# Editing a minibinder against a GyrI-like protein

The starting design is an 85-residue minibinder that lies against a GyrI-like domain-containing protein from Bacillaceae, mainly through its own second helix. All structures and binding outcomes here are predictions, with no measurement behind them.

Target: MNNKTNEMKLEPTIKEMDEMVVVGLECRTSMTEMQKNNPIHGLWMDFMSLENSIPFRKDNNVTYGFCYDENKETGEFVYAAAVEVEKVDQLSDKLVTKTIPAQRYLVFTHKGLISELGKTFGYIFEAWLPQSNYEVVSSASFELYGERFLGPDNDQSETDIYIPIK

Starting design: EKLRTYRFSVKGLDQSASPFIPILISKLREYFPNVKFKAEFDDDGTLTVYVELAEDTSPWAILGIVLFIYFLIKEIRKLVEKLKQ

Predicted structure:
């Protein structure tokens, strides 16, 4: 009985988002590189040292982890720790600006440990989306860390995962 | 079996954050009891957190620790700003 075809039961909502301008730090990595040298964990600390210098931030309580520019042949992608701004002003040379287009998203809520996000991504892309009529587009996907994120070791913590669709 | 010490540094903290650094470490130890944590807070406002982990620790687990530290330091900054009002 416990061998269900849909053992993880996540159902998304649909949300349309206006254009976002984000400022952050990015790195190019892959799942293989993450196992050996995890550049993402250093990225977040470096970002923490710079984020207070970012003017015109829209919400001091919301932070994003973006994934974009995937190379399906190599498994490489760009990861960015970023915040939304109302406008761009003078920035450190290390910070990048990216415009995220107005876009329709499936929004999945991951409840629980950050270490289990990979299982949630696997479910979304390998089980849920193939059984749906939605077409994922090539713009950025992201994790949203807001007020419902309660820390990495809290099983009540919630992280929203945005998947861009047509 | 193999252990590795990771260093996570944040610059530009106000010196009035100093009394909260032991609290940060205590919360880390509470939520990650099998992980060793140590902190150094320099006169120039640099906080360094040392984290000793198994070398094969999942990248997602390490990210979780990093995000926990990240969000706790943000709370300390808010508290420091309140105390200066």
């Amino acid at each position: 009985m416990n061998n269900k075809t849909n053992e993880m039961k996540l159902e998304p909502t649909i949300k349309e988002m206006d254009e976002m301008v984000v400022v952050g730090l990015e790195c190019r990595t892959s799942m293989t590189e993450m196992q050996k040298n995890n550049p993402i964990h250093g990225l977040w600390m470096d970002f923490m040292s710079l984020e207070n210098s970012i003017p015109f931030r829209k919400d001091n309580n919301v932070t994003y982890g973006f994934c974009y520019d995937e190379n399906k042949e190599t498994g490489e992608f760009v990861y960015a720790a970023a915040v939304e701004v109302e406008k761009v002003d003078q920035l450190s040379d290390k910070l990048v600006t990216k415009t995220i287009p107005a876009q329709r998203y499936l929004v999945f809520t991951h409840k629980g440990l950050i270490s289990e996000l990979g299982k949630t991504f696997g479910y979304i892309f390998e089980a849920w989306l193939p059984q749906s009529n939605y077409e994922v587009v090539s713009s950025a996907s992201f994790e949203l860390y807001g007020e419902r994120f309660l820390g990495p070791d809290n099983d009540q913590s919630e992280t929203d995962i945005y998947i861009p669709i047509k | 079996e193999k252990l590795r010490t990771y260093r996570f540094s944040v610059k530009g903290l106000d010196q009035s954050a100093s009394p909260f650094i032991p609290i940060l470490i205590s919360k880390l130890r509470e939520y990650f009891p099998n992980v060793k944590f140590k902190a150094e807070f320099d006169d120039d406002g640099t906080l360094t957190v040392y984290v000793e982990l198994a070398e094969d620790t999942s990248p997602w687990a390490i990210l979780g620790i990093v995000l926990f530290i990240y969000f706790l330091i943000k709370e300390i900054r808010k508290l420091v700003e309140k105390l200066k009002q």

The binder's second helix runs from target Met34 and Phe121, past Trp44 and Tyr145, to Met48 and Glu51, making mostly hydrophobic contacts. Its first strand covers target His41, Met45 and Met48, and its first helix reaches target Asp153. Each mutant is compared with the parent sequence, the best design up to that point.

## 1. Ile69→Gly

Binder Ile69, in the second helix, packs against target Met45. Replacing it with glycine greatly reduces predicted binding, and the mutant cannot be placed reliably. Glycine probably both removes hydrophobic packing and loosens the helix.

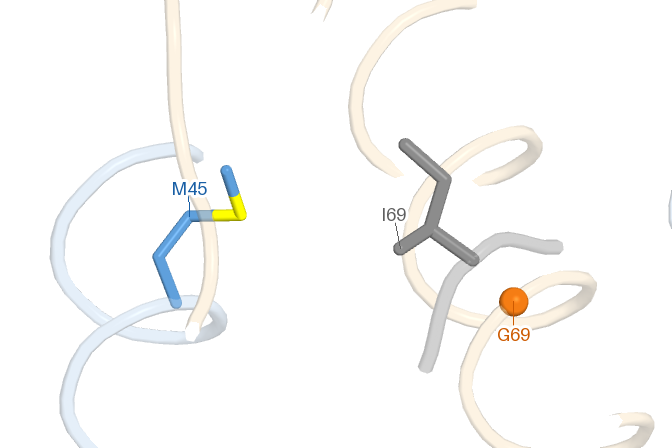
Ile69→Gly beside target Met45, with the old side chain gray, the new one orange and target residues blue. Throughout, dashed lines are the polar contacts of just the one model drawn; the discussion ignores those that don't recur across predictions.

## 2. Phe8→Ile, Leu63→Pro

On the binder's first strand, Phe8 covers target His41 and Met45; in its second helix, Leu63 grazes target Ile40 and Trp44. Predicted binding is sharply reduced, with no dependable pose. Proline, which disrupts helical hydrogen bonding, is the likelier cause, though it is not tested alone.

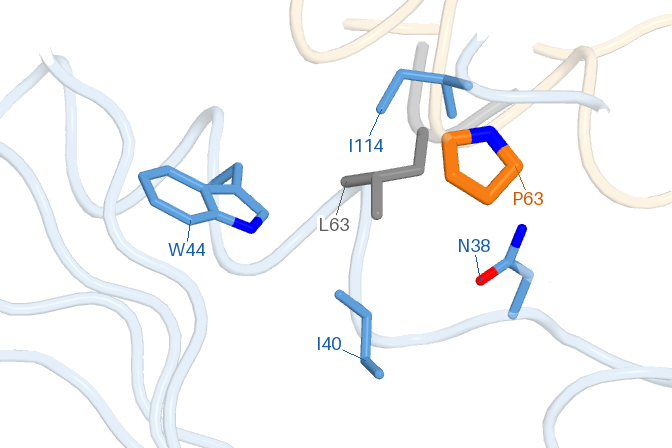
Leu63→Pro with target Asn38, Ile40, Trp44 and Ile114.

## 3. Arg4→His, Tyr31→Ile, Tyr70→Phe, Phe71→Arg

Binder Arg4 brushes target Lys36 and Asn37, and binder Tyr31 meets target Asp153. Binder Tyr70 lies on target Trp44 and Met48 and hydrogen-bonds to Glu51, while binder Phe71 contacts target Tyr145 and Phe149. Together the edits reduce predicted binding and leave the pose uncertain. Losing the tyrosine hydroxyl and putting a charge against aromatic rings may both contribute.

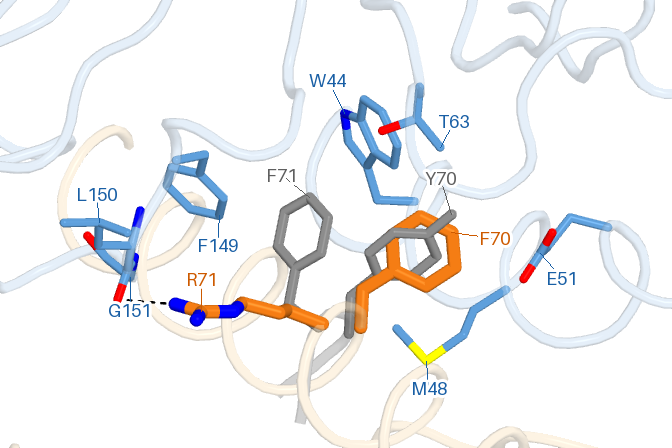
Tyr70→Phe and Phe71→Arg near target Trp44, Met48, Glu51 and Phe149.

## 4. Phe8→Ile, Trp60→Arg, Ala61→Asp

Binder Phe8 covers target His41 and Met45, binder Trp60 rests on target Phe121, and binder Ala61 has no consistent contact. This mutant shows much reduced predicted binding and no trustworthy placement. The new charges plausibly suit this hydrophobic end of the interface poorly.

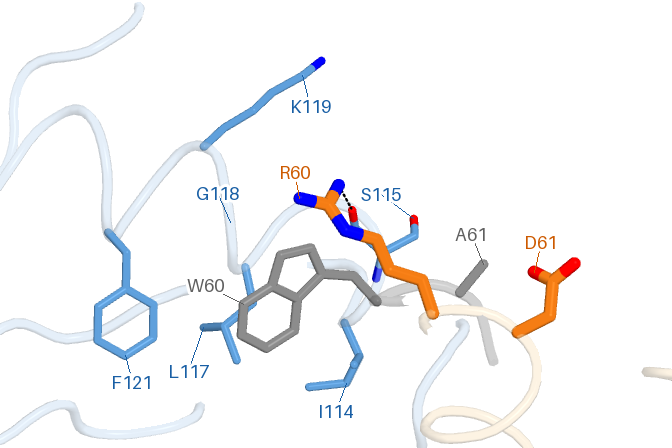
Trp60→Arg and Ala61→Asp near target Ile114, Leu117, Gly118 and Phe121.

## 5. Lys11→Gln, Leu67→Asn, Ile69→Val, Arg77→Ser

Binder Leu67 sits against target Trp44 and Tyr145, and binder Ile69 against target Met45. The binder's Lys11 makes no lasting contact, and its Arg77 only skims target Met48 and Asn52. Predicted binding is strongly reduced, and the pose is unresolved. A polar asparagine and a shorter valine may weaken the central hydrophobic patch.

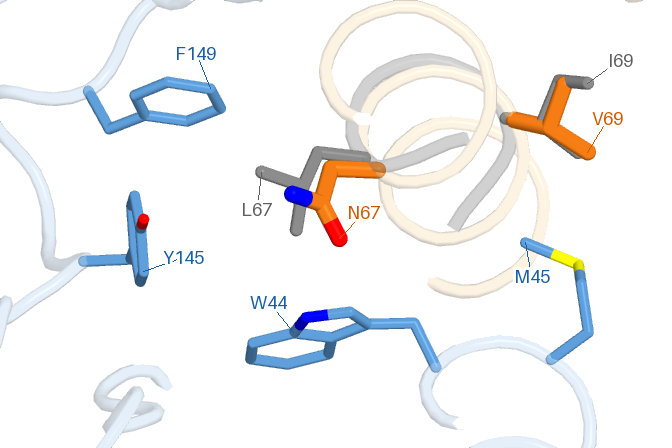
Leu67→Asn and Ile69→Val, overlaid on the parent's pose, with target Trp44, Met45, Tyr145 and Phe149.

## 6. Ile65→Val, Phe71→Val

Binder Ile65 has no regular target partner, whereas binder Phe71 packs against target Tyr145 and Phe149. The pair reduces predicted binding, and no convincing pose emerges. Valine may be too short to reach those rings. Like arginine in mutant 3, it removes the aromatic contact.

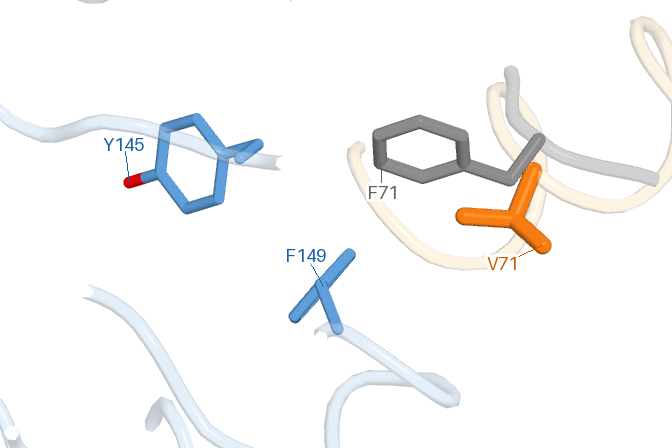
Phe71→Val beside target Tyr145 and Phe149.

## 7. Leu63→Tyr

Binder Leu63 makes only glancing contact with target Ile40 and Trp44. With tyrosine here, predicted binding is improved, and the mutant becomes the parent sequence. The ring packs against target Ile40, Tyr79, Phe121 and Glu143, and the hydroxyl hydrogen-bonds to Tyr79 and Glu143. Tyrosine apparently fills an underused pocket and satisfies polar groups within it. Elsewhere, binder Arg4 gains a hydrogen bond to target Asn37.

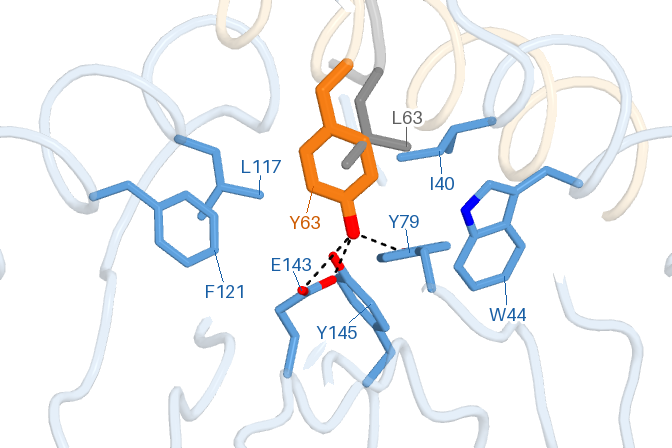
Leu63→Tyr, with the old binder overlaid on the new pose, among target Ile40, Tyr79, Phe121 and Glu143.

## 8. Leu67→Lys, Ile73→Leu

In the binder's second helix, Leu67 contacts target Trp44 and Tyr145, and Ile73 contacts target Met48. Predicted binding is heavily reduced, without a reliable pose. Burying lysine's charge seems more costly than swapping one hydrophobic isomer for another, but the effects are not separated.

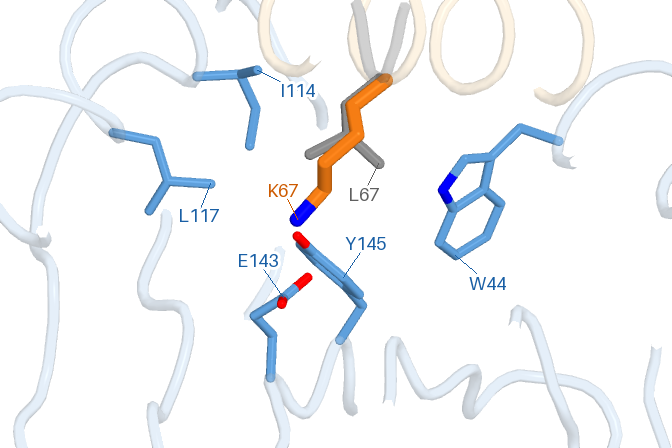
Leu67→Lys, overlaid on the parent's pose, near target Trp44, Ile114, Glu143 and Tyr145.

## 9. Tyr6→Ala, Phe8→Ile, Glu30→Lys, Tyr31→Ala

Binder Tyr6 and Phe8 both touch target His41, and Phe8 also meets target Met45. Binder Glu30 has no stable contact, while binder Tyr31 packs on target Leu113 and Asp153 and hydrogen-bonds to the latter's backbone. The combination improves predicted binding, and all four edits carry forward.

Binder Ile8 keeps target Met45, binder Ala31 grazes target Ser115, and the new Ala6 and Lys30 have no steady partners. Binder Arg4 switches its hydrogen bond to the target Gln35 backbone. These mostly thinner contacts do not explain the gain. Phe8→Ile is tolerated here, which points to the other edits in mutants 2 and 4.

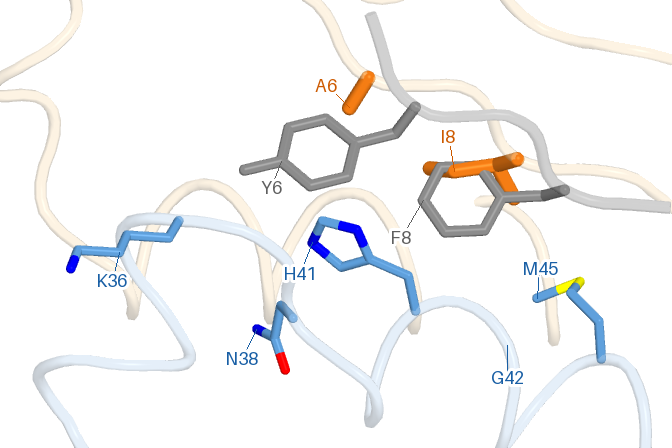
Phe8→Ile and Tyr6→Ala near target Asn38, His41 and Met45.

## 10. Arg4→Leu, Phe32→Leu

Binder Arg4 hydrogen-bonds to the backbone of target Gln35 and Lys36, and binder Phe32, in a loop, lies on target Ser115. Predicted binding is reduced. Binder Leu32 retains its contact, but Leu4 merely brushes target Gln35, so the lost hydrogen bonds are the likelier explanation.

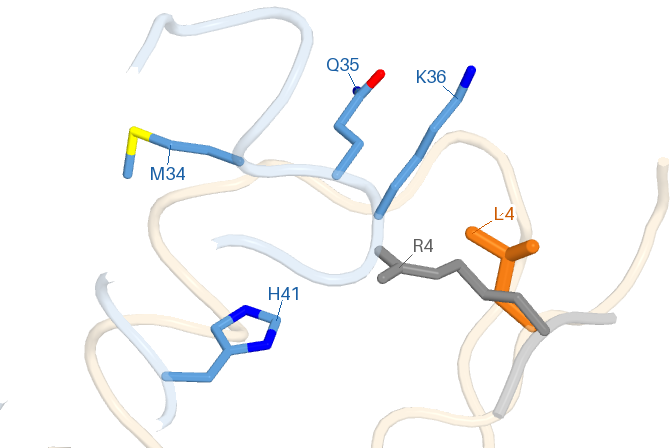
Arg4→Leu near target Met34, Gln35 and Lys36.

## 11. Pro59→Ala, Arg77→Ile

Early in the binder's second helix, Pro59 contacts target Met31, Met34 and Gln35; farther along, Arg77 skims target Met48. These edits improve predicted binding and enter the parent sequence. Binder Ala59 keeps target Met34 and Gln35, while Ile77 has no persistent contact. No new interaction accounts for the improvement.

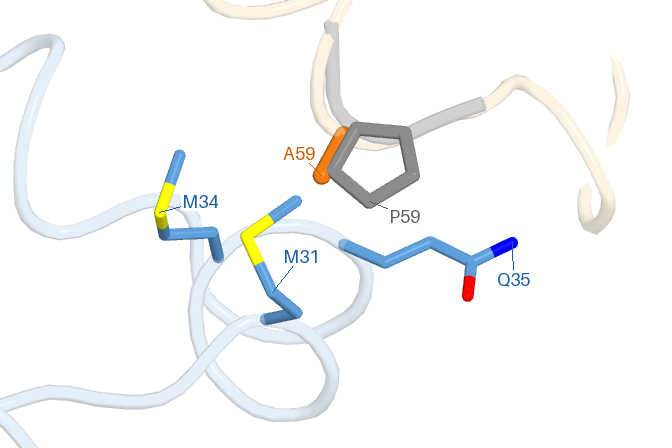
Pro59→Ala beside target Met31, Met34 and Gln35.

## 12. Gly64→Ala

Binder Gly64, in the second helix, lightly touches target Ile114. Predicted binding is essentially unchanged, so the parent sequence stays. The added methyl packs against target Ile114, and binder Ala59 reaches target Met31, but these contacts seem to add little.

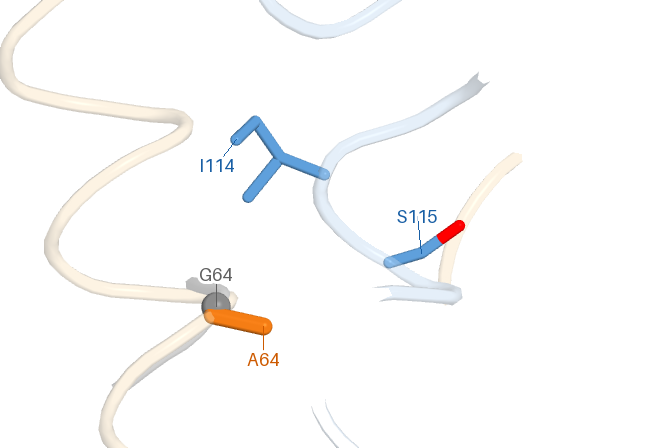
Gly64→Ala beside target Ile114 and Ser115.

## 13. Leu67→Met, Lys78→Glu

Binder Leu67 now lies against target Trp44 and Ile114, and binder Lys78 just reaches target Asn61. The result is greatly reduced predicted binding and an uncertain placement. Methionine is also hydrophobic, so this site may need leucine's branched shape, although the charge reversal at binder position 78 could be responsible.

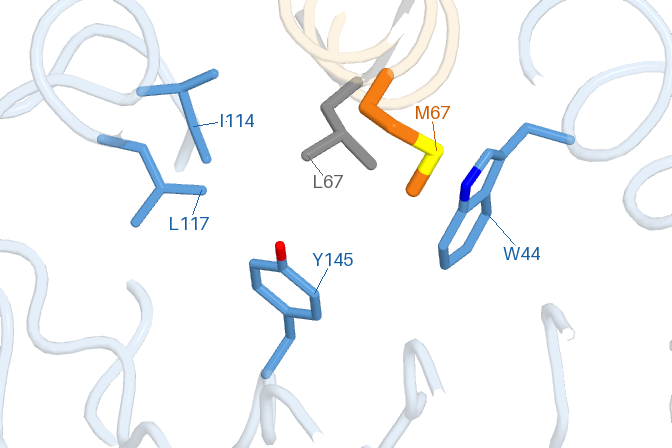
Leu67→Met, overlaid on the parent's pose, with target Trp44, Ile114, Leu117 and Tyr145.

## 14. Ala31→Ile, Tyr63→Leu, Phe68→Glu

Binder Ala31 grazes target Ser115, binder Tyr63 hydrogen-bonds to target Tyr79 and Glu143 in its pocket, and binder Phe68 covers target Ile114, Pro152 and Asp153. Predicted binding is markedly reduced.

Binder Leu63 keeps only packing on target Tyr79, and binder Ile31 makes slight contacts. Binder Glu68 touches target Pro152 and hydrogen-bonds to the Ile114 backbone, but brings a negative charge toward Asp153. Reversing the edit of mutant 7 probably explains part of the loss.

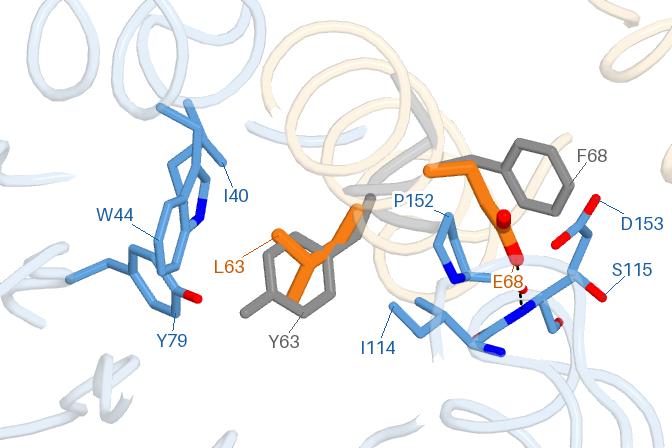
Tyr63→Leu and Phe68→Glu with target Ile40, Tyr79, Ile114, Pro152 and Asp153.

## 15. Val66→Gly, Leu72→Thr, Ile77→Lys

Along the binder's second helix, Val66 packs against target His41 and Trp44, Leu72 meets target Pro152, and Ile77 has no steady partner. Predicted binding is improved, and all three edits are kept.

The backbone of binder Gly66 hydrogen-bonds to target His41, while binder Thr72 and Lys77 graze target Pro152 and Met48, respectively. Binder Val10 gains target Met48, binder Trp60 gains target Gly122, and the binder Ala31 backbone bonds to target Ser115, though some packing on target Gln35 and Asn38 is lost. Removing valine may let the helix settle closer, but no edit is isolated.

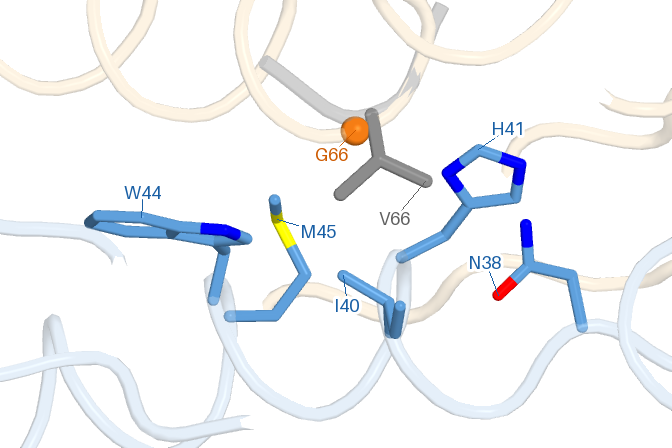
Val66→Gly near target Ile40, His41, Trp44 and Met45.

## 16. Trp60→Arg, Gly64→Ala, Phe68→Ala

Binder Trp60 spans target Met31, Gly118, Phe121 and Gly122 and hydrogen-bonds to Glu126. Binder Gly64 brushes target Ile114, and binder Phe68 covers target Ile114, Pro152 and Asp153. The mutant has far reduced predicted binding.

Binder Arg60 retains only target Gly118 and Phe121, binder Ala68 only target Pro152, and binder Ala64 packs on target Ile114. Since Gly64→Ala alone made little difference in an earlier parent, the lost aromatic rings are the probable cause.

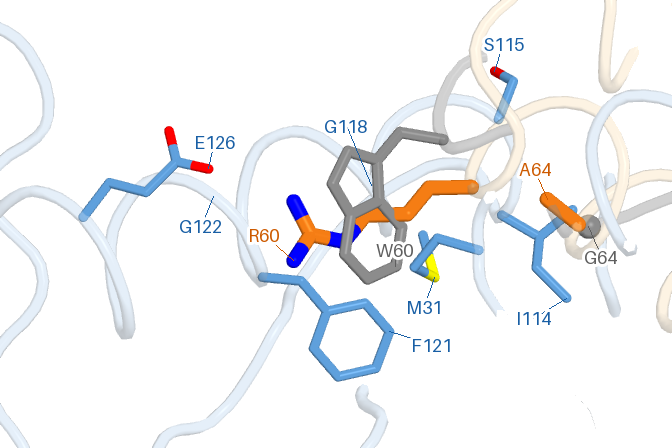
Trp60→Arg and Gly64→Ala with target Met31, Ile114, Gly118, Phe121 and Glu126.

## The best design and what the target favors

Mutant 15 is the best design, with a confidently modelled interface and predicted binding much improved over the start. It combines the edits of mutants 7, 9, 11 and 15, ending with lysine at binder position 77.

Final design: EKLRTARISVKGLDQSASPFIPILISKLRKAFPNVKFKAEFDDDGTLTVYVELAEDTSAWAIYGIGLFIYFTIKEIKKLVEKLKQ

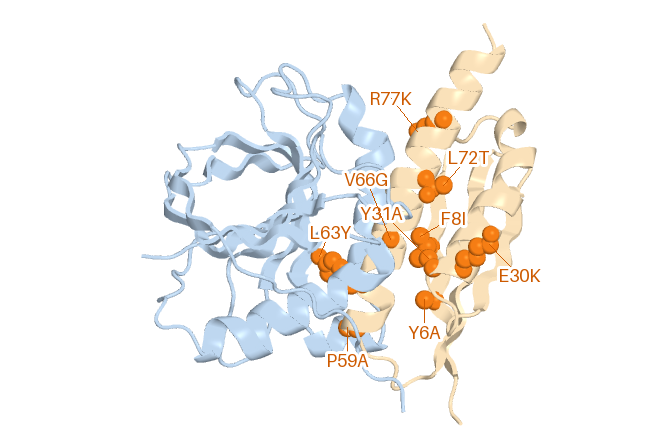
The final complex, with the target pale blue, the binder pale orange and side chains that differ from the start as orange spheres.

The predictions favor a largely hydrophobic second helix with well-placed polar groups. The clearest single-edit evidence supports binder Tyr63, hydrogen-bonding to target Tyr79 and Glu143, and binder Ile69, packing on target Met45.

Grouped edits also suggest keeping binder Trp60 over target Phe121, binder Leu67 against target Trp44, and binder Phe68 and Phe71 on the target's Ile114, Tyr145, Phe149 and Pro152. Binder Tyr70 and Arg4 appear to need their hydrogen-bonding groups, for target Glu51 and the Gln35–Lys36 backbone, respectively. Small residues are accommodated at binder positions 6, 31, 59 and 66.

The predictions argue against proline in the middle of the second helix, charges at binder positions 60, 67, 68 and 71, and trimming the large side chains that carry the interface.